The binder covered a largely helical surface of a glutaredoxin domain-containing protein from wheat (Triticum), where nonpolar side chains lay among charged ones and a few loop residues. It was a three-helix minibinder of 72 residues.

Target sequence: MVSSTNEVRRTVQERPVVVVGRPECCLAVVARHLLLRQGVNPAVLEVSYDADPATLVYALRSKDDNTKLVTDVAFPVVFVGGRLLGGLDRLITMHIAEELVPLLRQAGALWL

Starting binder: PEDERRRRRIIRETADEVAEIIIEMIRESGGPDLIRDFIRELRRQIRGSDSSEDMEEFYRILVELIAEYMGQ

Modelled complex:
Amino acid sequence: MVSSTNEVRRTVQERPVVVVGRPECCLAVVARHLLLRQGVNPAVLEVSYDADPATLVYALRSKDDNTKLVTDVAFPVVFVGGRLLGGLDRLITMHIAEELVPLLRQAGALWL
Amino acid sequence: PEDERRRRRIIRETADEVAEIIIEMIRESGGPDLIRDFIRELRRQIRGSDSSEDMEEFYRILVELIAEYMGQ
């Protein structure tokens, strides 16, 4: 039911788009549906109710990634092409700017 | 002027899309408390990120659409 950090890491590496949220997170449902309307069926993973999003993002970073601790991330956390995109606000921002579909194509999430 | 008109149209269309998703969630299993929590959390995310005028306009339109649905 809930995914471990290792399961999240594996899925982020394997799937072009991953949405990670707490159980019954309505913002994650909105994120999923917005992506579906673009033609993308993301992997949706649930983590523990008490999971901290900044801690999760930090644990998923690679040692070759000079990314410092990200402290202003909130669930749902969206990954595109194995990289952190951000939350629902970021997804909407990119959609309004007409940058979301190109990003999804670059990640291999949209074939046609 | 056409770029601004297109941007404002996309903002409204996006708010309509999100409102439709939220309204369907209400019909399936949600209540007013779930909507209040969603709107509150989304506003926190907008404030906690590098928000733009576009996101503030999106949020305003979204809240208006949901309020119209709830007030009917």

All structures, and every verdict on whether binding rose, fell or held, were computed rather than measured. Each design was made from the best design so far, and its substitutions were carried forward only if it improved on that design.

## Design 1: S49H

Binder Ser49, in a loop, hydrogen-bonded to target Asp89. Histidine there was predicted to be harmless. It made the same bond, so either polar side chain apparently served.

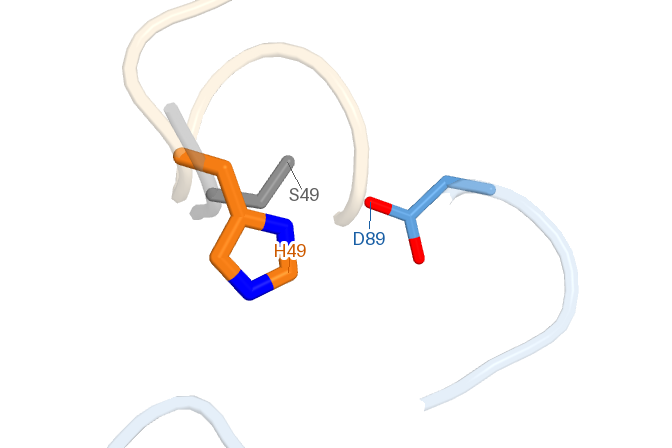
S49H beside target Asp89, with the old side chain gray, the new one orange and the target blue. Throughout, dashed lines are the polar contacts of just the one model drawn; only those that persist from model to model count as bonds in the text.

## Design 2: V18S

On the binder's first helix, Val18 rested against target Val30. The substitution was predicted to be harmful. Serine still reached Val30, but neighboring contacts shifted and binder Glu20 lost its salt bridge to target Arg37. A small hydroxyl group probably suited this greasy spot poorly.

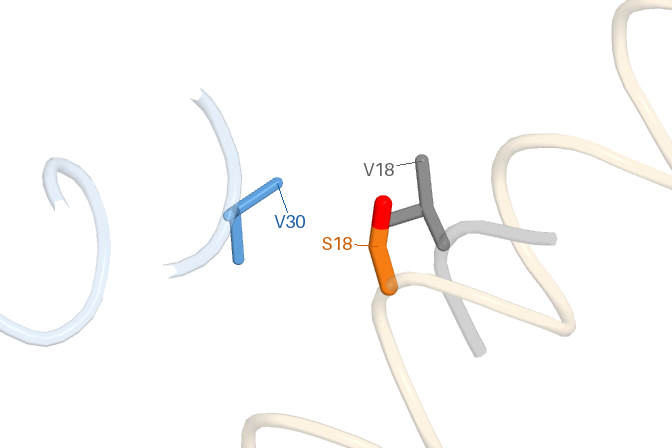
V18S with target Val30.

## Design 3: V18L

The same valine, next to target Val30, became leucine, which was predicted to be harmless. Leucine also reached target Leu34 and Ile92, suggesting room for a larger nonpolar group but little reward for filling it.

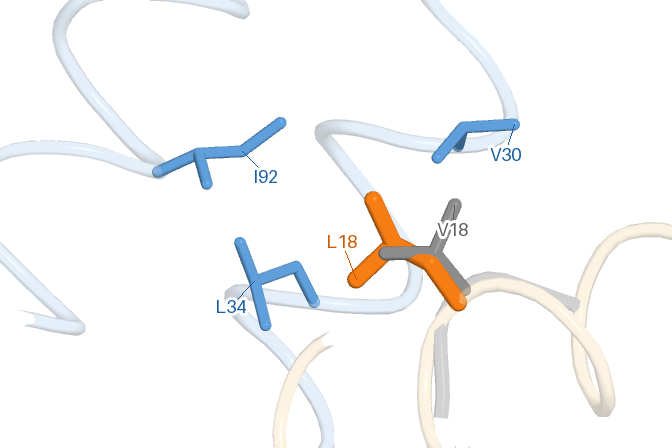
V18L among target Val30, Leu34 and Ile92.

## Design 4: E17N/F38L/L42R

Binder Glu17 lay against target Arg37. On the second helix, Phe38 covered target Cys26, Leu27, Val30 and Leu88, and Leu42 also met Leu88. Together the substitutions were predicted to be harmful. Asn17 kept its partner, but neither Leu38 nor Arg42 stayed in contact with the target. Lost nonpolar packing was the likely cause, though no single substitution could be blamed.

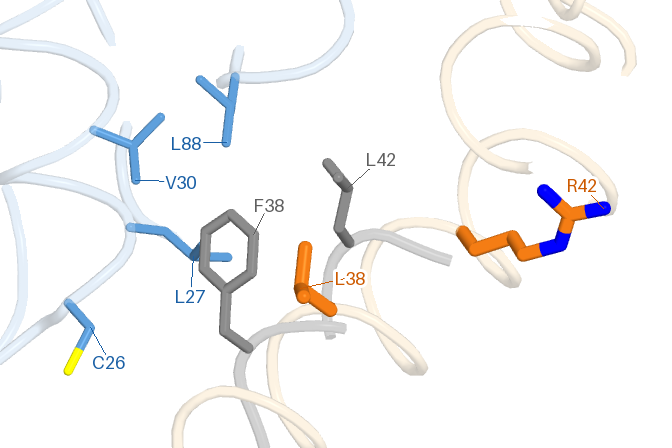
F38L/L42R with target Cys26, Leu27, Val30 and Leu88.

## Design 5: E17D

Shortening binder Glu17, which leaned on target Arg37, was predicted to be harmless. Aspartate formed a salt bridge with that arginine, perhaps worth little because water competes for such charges.

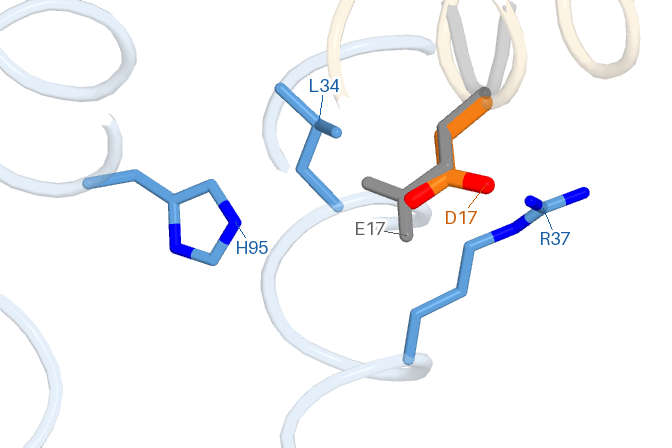
E17D near target Leu34, Arg37 and His95.

## Design 6: R6H

Early in the first helix, binder Arg6 formed a salt bridge with target Glu98. The prediction for histidine was neutral. It touched and hydrogen-bonded to Glu98, which may have compensated for the lost charge pair.

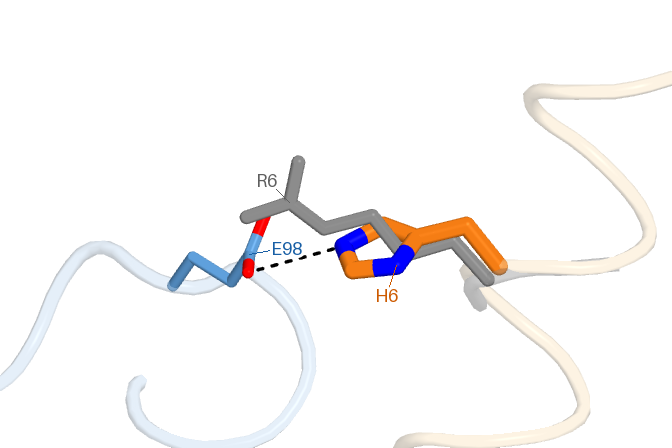
R6H beside target Glu98.

## Design 7: F58I

Phe58, on the binder's third helix, spanned target Ile92 and Ile96. Replacing it was predicted to be harmful. Isoleucine held only Ile96, so the ring's reach across both nonpolar residues probably mattered.

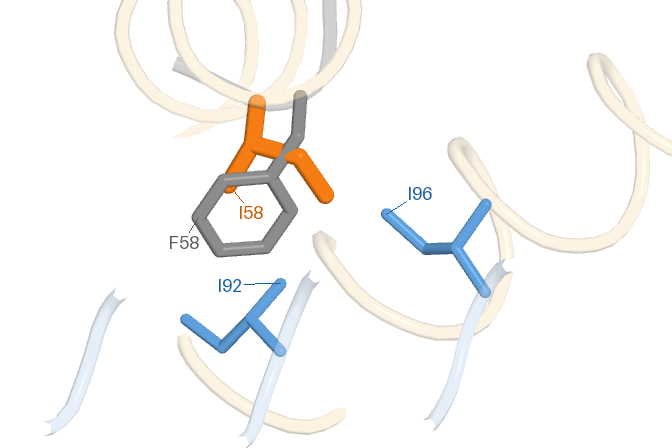
F58I with target Ile92 and Ile96.

## Design 8: G48Y

Binder Gly48, ending the second helix, only grazed target Asp72. Tyrosine was predicted to be harmless. It engaged Asp72 no more closely, and its ring seemed to add nothing to the interface.

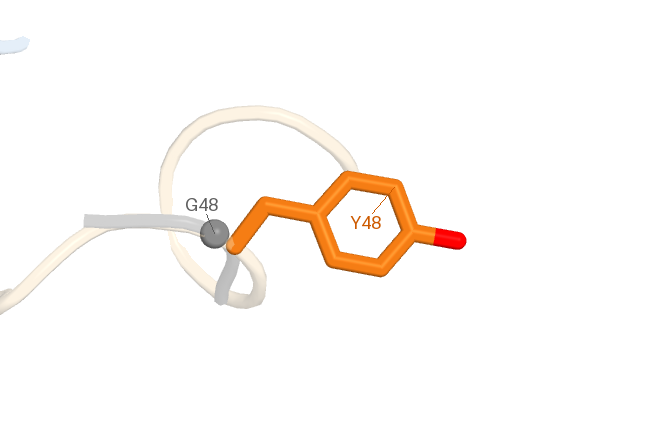
G48Y, with no target residue near enough to draw.

## Design 9: I10R

Ile10, on the binder's first helix, sat against target Ile96 and Glu98. Arginine was predicted to be helpful, and this became the best design so far. Arg10 kept both contacts and added hydrogen bonds to the backbone of target His95 and Ile96. Backbone carbonyls near the end of a helix often lack partners, which likely made arginine's long, hydrogen-donating side chain a good match.

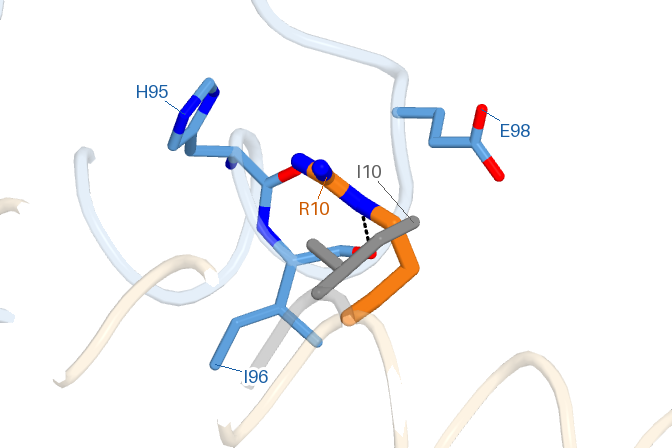
I10R with target His95, Ile96 and Glu98.

## Design 10: E17V/M55R/F58Y

Binder Glu17 now hydrogen-bonded to target His95. On the third helix, Met55 touched target Asp89 and Ile92, while Phe58 covered Ile92 and Ile96. This combination was predicted to be very harmful. Val17 met target Arg37 but lost the hydrogen bond, Arg55 gave up Ile92 while forming a salt bridge with Asp89, and Tyr58 kept both partners. The lost bond, or new polar groups beside the target's isoleucines, may have been responsible.

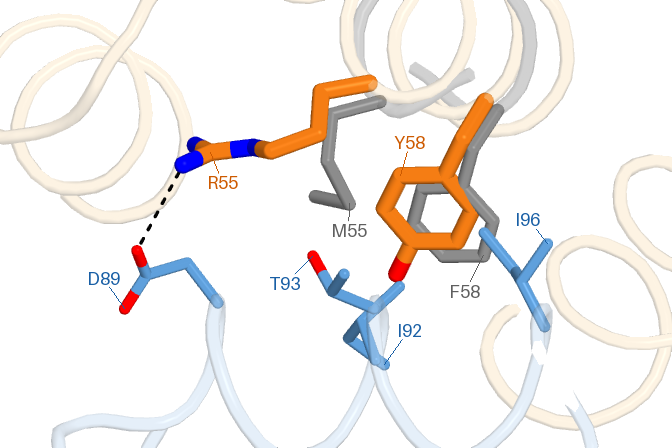
M55R/F58Y with target Asp89, Ile92, Thr93 and Ile96.

## Design 11: I22R/F38Y/D54E

Binder Ile22 and Asp54 brushed target Val30 and Ile96, respectively, and Phe38 still covered target Cys26, Leu27, Val30 and Leu88. Changing all three was predicted to be harmful. Tyr38 retained only Cys26 and Arg22 remained peripheral. Glu54 settled against Ile96, which binder Phe58 no longer reached. Poorer nonpolar packing was again a plausible cause.

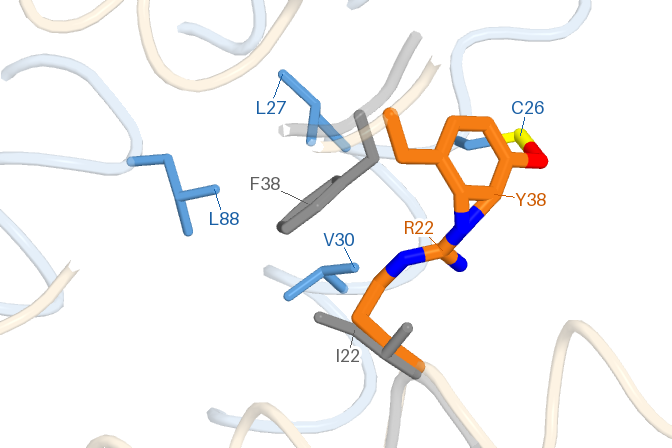
I22R/F38Y with target Cys26, Leu27, Val30 and Leu88.

## Design 12: T14V/D37R/F38I

Binder Thr14 touched target His95 and Ile96, Asp37 had no lasting target contact, and Phe38 occupied its patch around target Leu27. The set was predicted to be helpful, and all three substitutions joined I10R in the best design so far.

Val14 kept threonine's partners, binder Arg37 reached target Cys26, and Ile38 touched Cys26 alone. Binder Arg10 and Glu17 also gained packing. Trading a hydroxyl for a methyl beside Ile96 may have helped, but the substitutions were not tested separately, and the reduced contact at position 38 did not explain a gain.

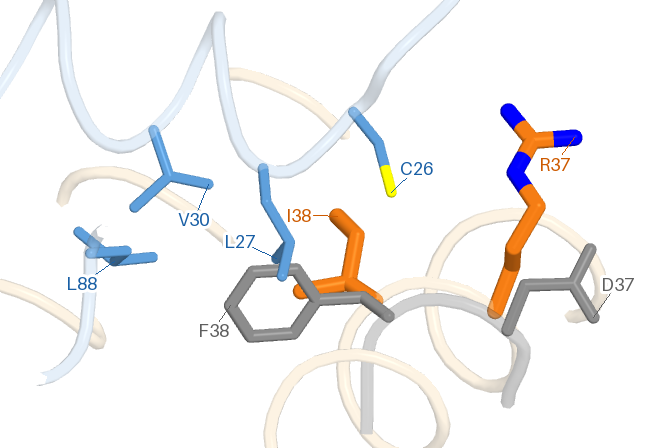
D37R/F38I with target Cys26, Leu27, Val30 and Leu88.

## Design 13: M25L/I38F/S49H

Binder Met25 lay on target Val29 and Val30, Ile38 touched target Cys26, and Ser49 bonded to target Asp89. The predicted effect was harmful. Leu25 lost Val30 and His49 only skimmed target Asp72 and Asp89. Those losses may have outweighed the contacts that Phe38 regained with target Leu27 and Val30.

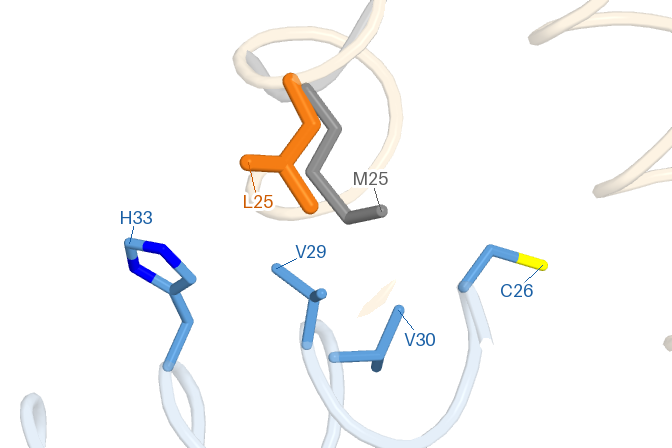
M25L with target Cys26, Val29, Val30 and His33.

## Design 14: V18I/E41D/L42F

Binder Val18 by now scarcely reached target Val30, while Glu41 and Leu42 met target Leu27 and Leu88, respectively. These substitutions were predicted to be harmless. Ile18 contacted target Val30, Leu34 and Ile92, Asp41 kept Leu27, and Phe42 spread over Leu27, Leu88 and Ile92. As with V18L, wider nonpolar contact brought no clear benefit.

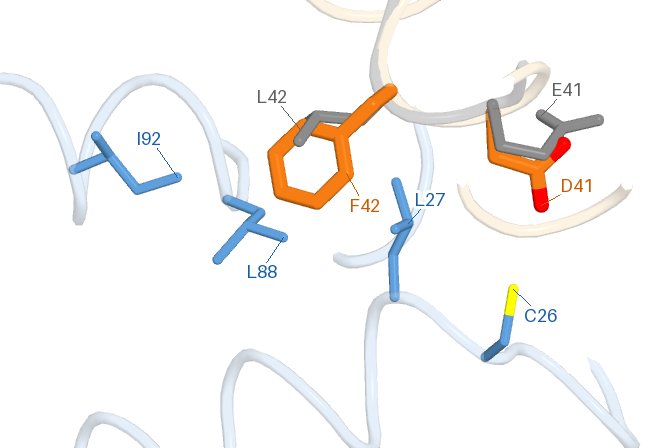
E41D/L42F with target Cys26, Leu27, Leu88 and Ile92.

## Design 15: S49H

Binder Ser49, still bonded to target Asp89, was replaced on its own, a change predicted to be harmless. Histidine kept that bond and added one to the backbone of target Asp72. The harm in design 13 therefore probably came from the other substitutions or from the combination.

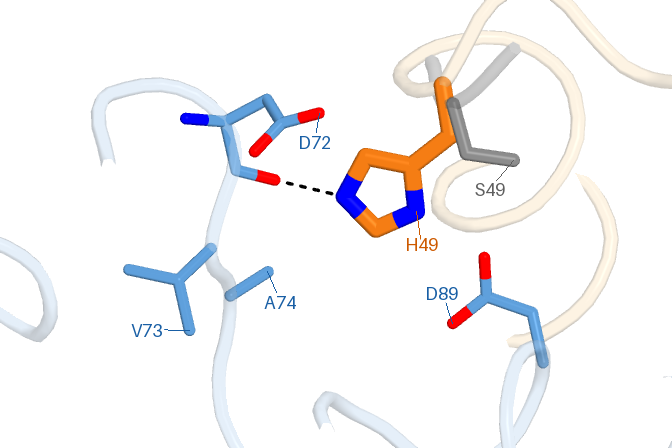
S49H with target Asp72, Val73, Ala74 and Asp89.

## Design 16: M25V

Late in the first helix, binder Met25 covered target Val29 and Val30. Valine left predicted binding about the same. It touched target Val29 and His33 while binder Ile38 picked up Val30, possibly offsetting the loss.

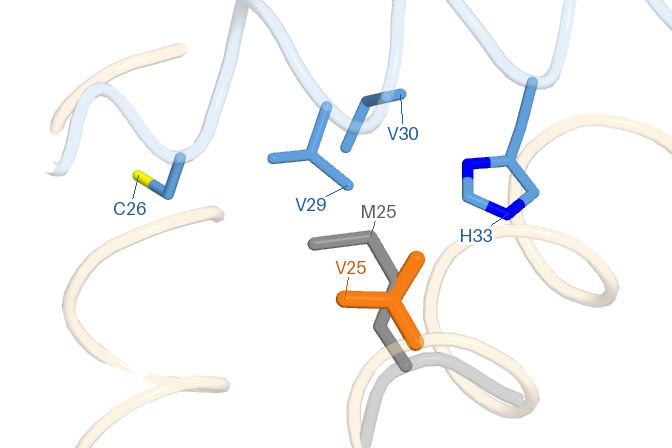
M25V with target Cys26, Val29, Val30 and His33.

## Design 17: V18W/I21Q/G48H

Binder Ile21 nestled among target Val30, His33, Leu34 and Arg37, whereas Val18 and Gly48 only grazed target Val30 and Asp72. The trio was predicted to be very harmful. Trp18 reached widely, to target Val30, Leu34, Leu88, Leu91 and Ile92, and His48 met target Ala74. However, Gln21 lost Val30 and His33, and binder Glu17 lost its bond to target Gln38. The bulky ring may have displaced the first helix, or glutamine may have been too polar for its site.

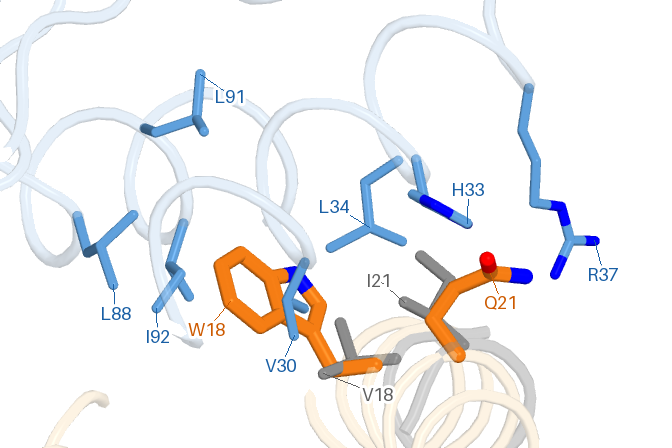
V18W/I21Q with target Val30, His33, Leu34, Arg37, Leu88, Leu91 and Ile92.

## Design 18: E17D/R37W/I38Y

Binder Glu17 lay against target Leu34 and Arg37 and hydrogen-bonded to target Gln38 and His95. Binder Arg37 and Ile38 both touched target Cys26. Replacing the three was predicted to be harmful. Both new rings kept Cys26 and Tyr38 added target Val30, but Asp17 made only a salt bridge to target Arg37. Though harmless earlier, E17D now had more contacts to lose. The rings could also have contributed.

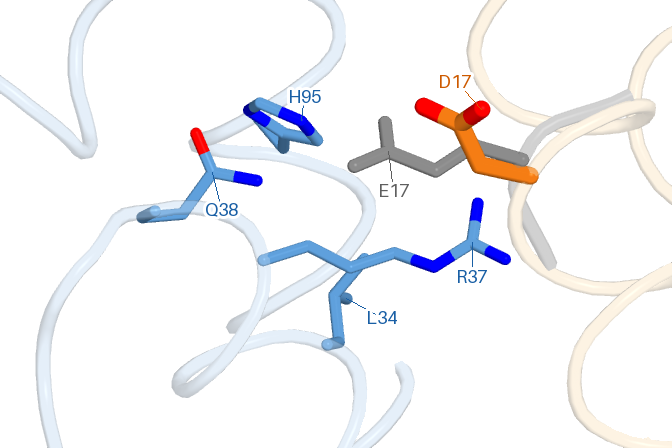
E17D with target Leu34, Arg37, Gln38 and His95.

## The final binder and the target's preferences

Design 12 was the best overall. It carried I10R/T14V/D37R/F38I, had a confidently modelled interface and was predicted to bind better than the start.

Final binder: PEDERRRRRRIREVADEVAEIIIEMIRESGGPDLIRRIIRELRRQIRGSDSSEDMEEFYRILVELIAEYMGQ

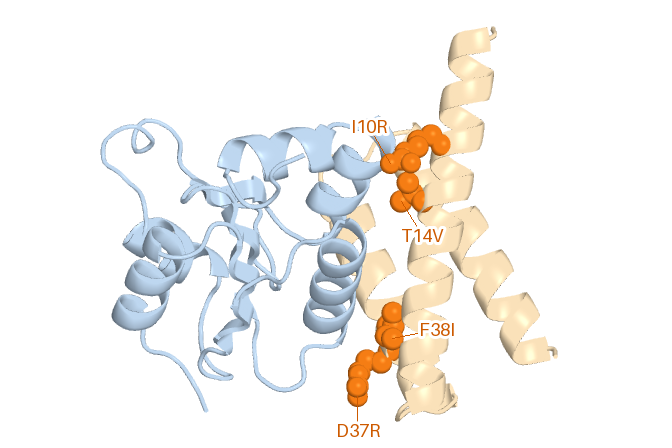
The final complex, with the target pale blue, the binder pale orange and side chains differing from the start as orange spheres.

The predictions favored arginine at binder position 10, within hydrogen-bonding reach of the target backbone around His95. This was the only substitution that helped on its own. They also favored a nonpolar core: binder Val14, Met55 and Phe58 over the target helix bearing Ile92 and Ile96, Ile21 and a medium aliphatic residue at 18 near target Val30, and leucine or phenylalanine at 42 against target Leu88. Binder Arg37 and Ile38, beside target Cys26, were favored as a set with Val14.

Around this core, binder Glu17 bonded to target Gln38 and His95, Glu20 paired with target Arg37, Gln45 bonded to the target backbone, and serine or histidine at 49 met target Asp89. Glu20 and Gln45 were never varied.

The predictions disfavored serine at binder position 18 and isoleucine at 58. Less certainly, since the evidence came from combinations, they argued against tryptophan at 18, tyrosine at 38, and polar or charged residues at 21, 42 and 55.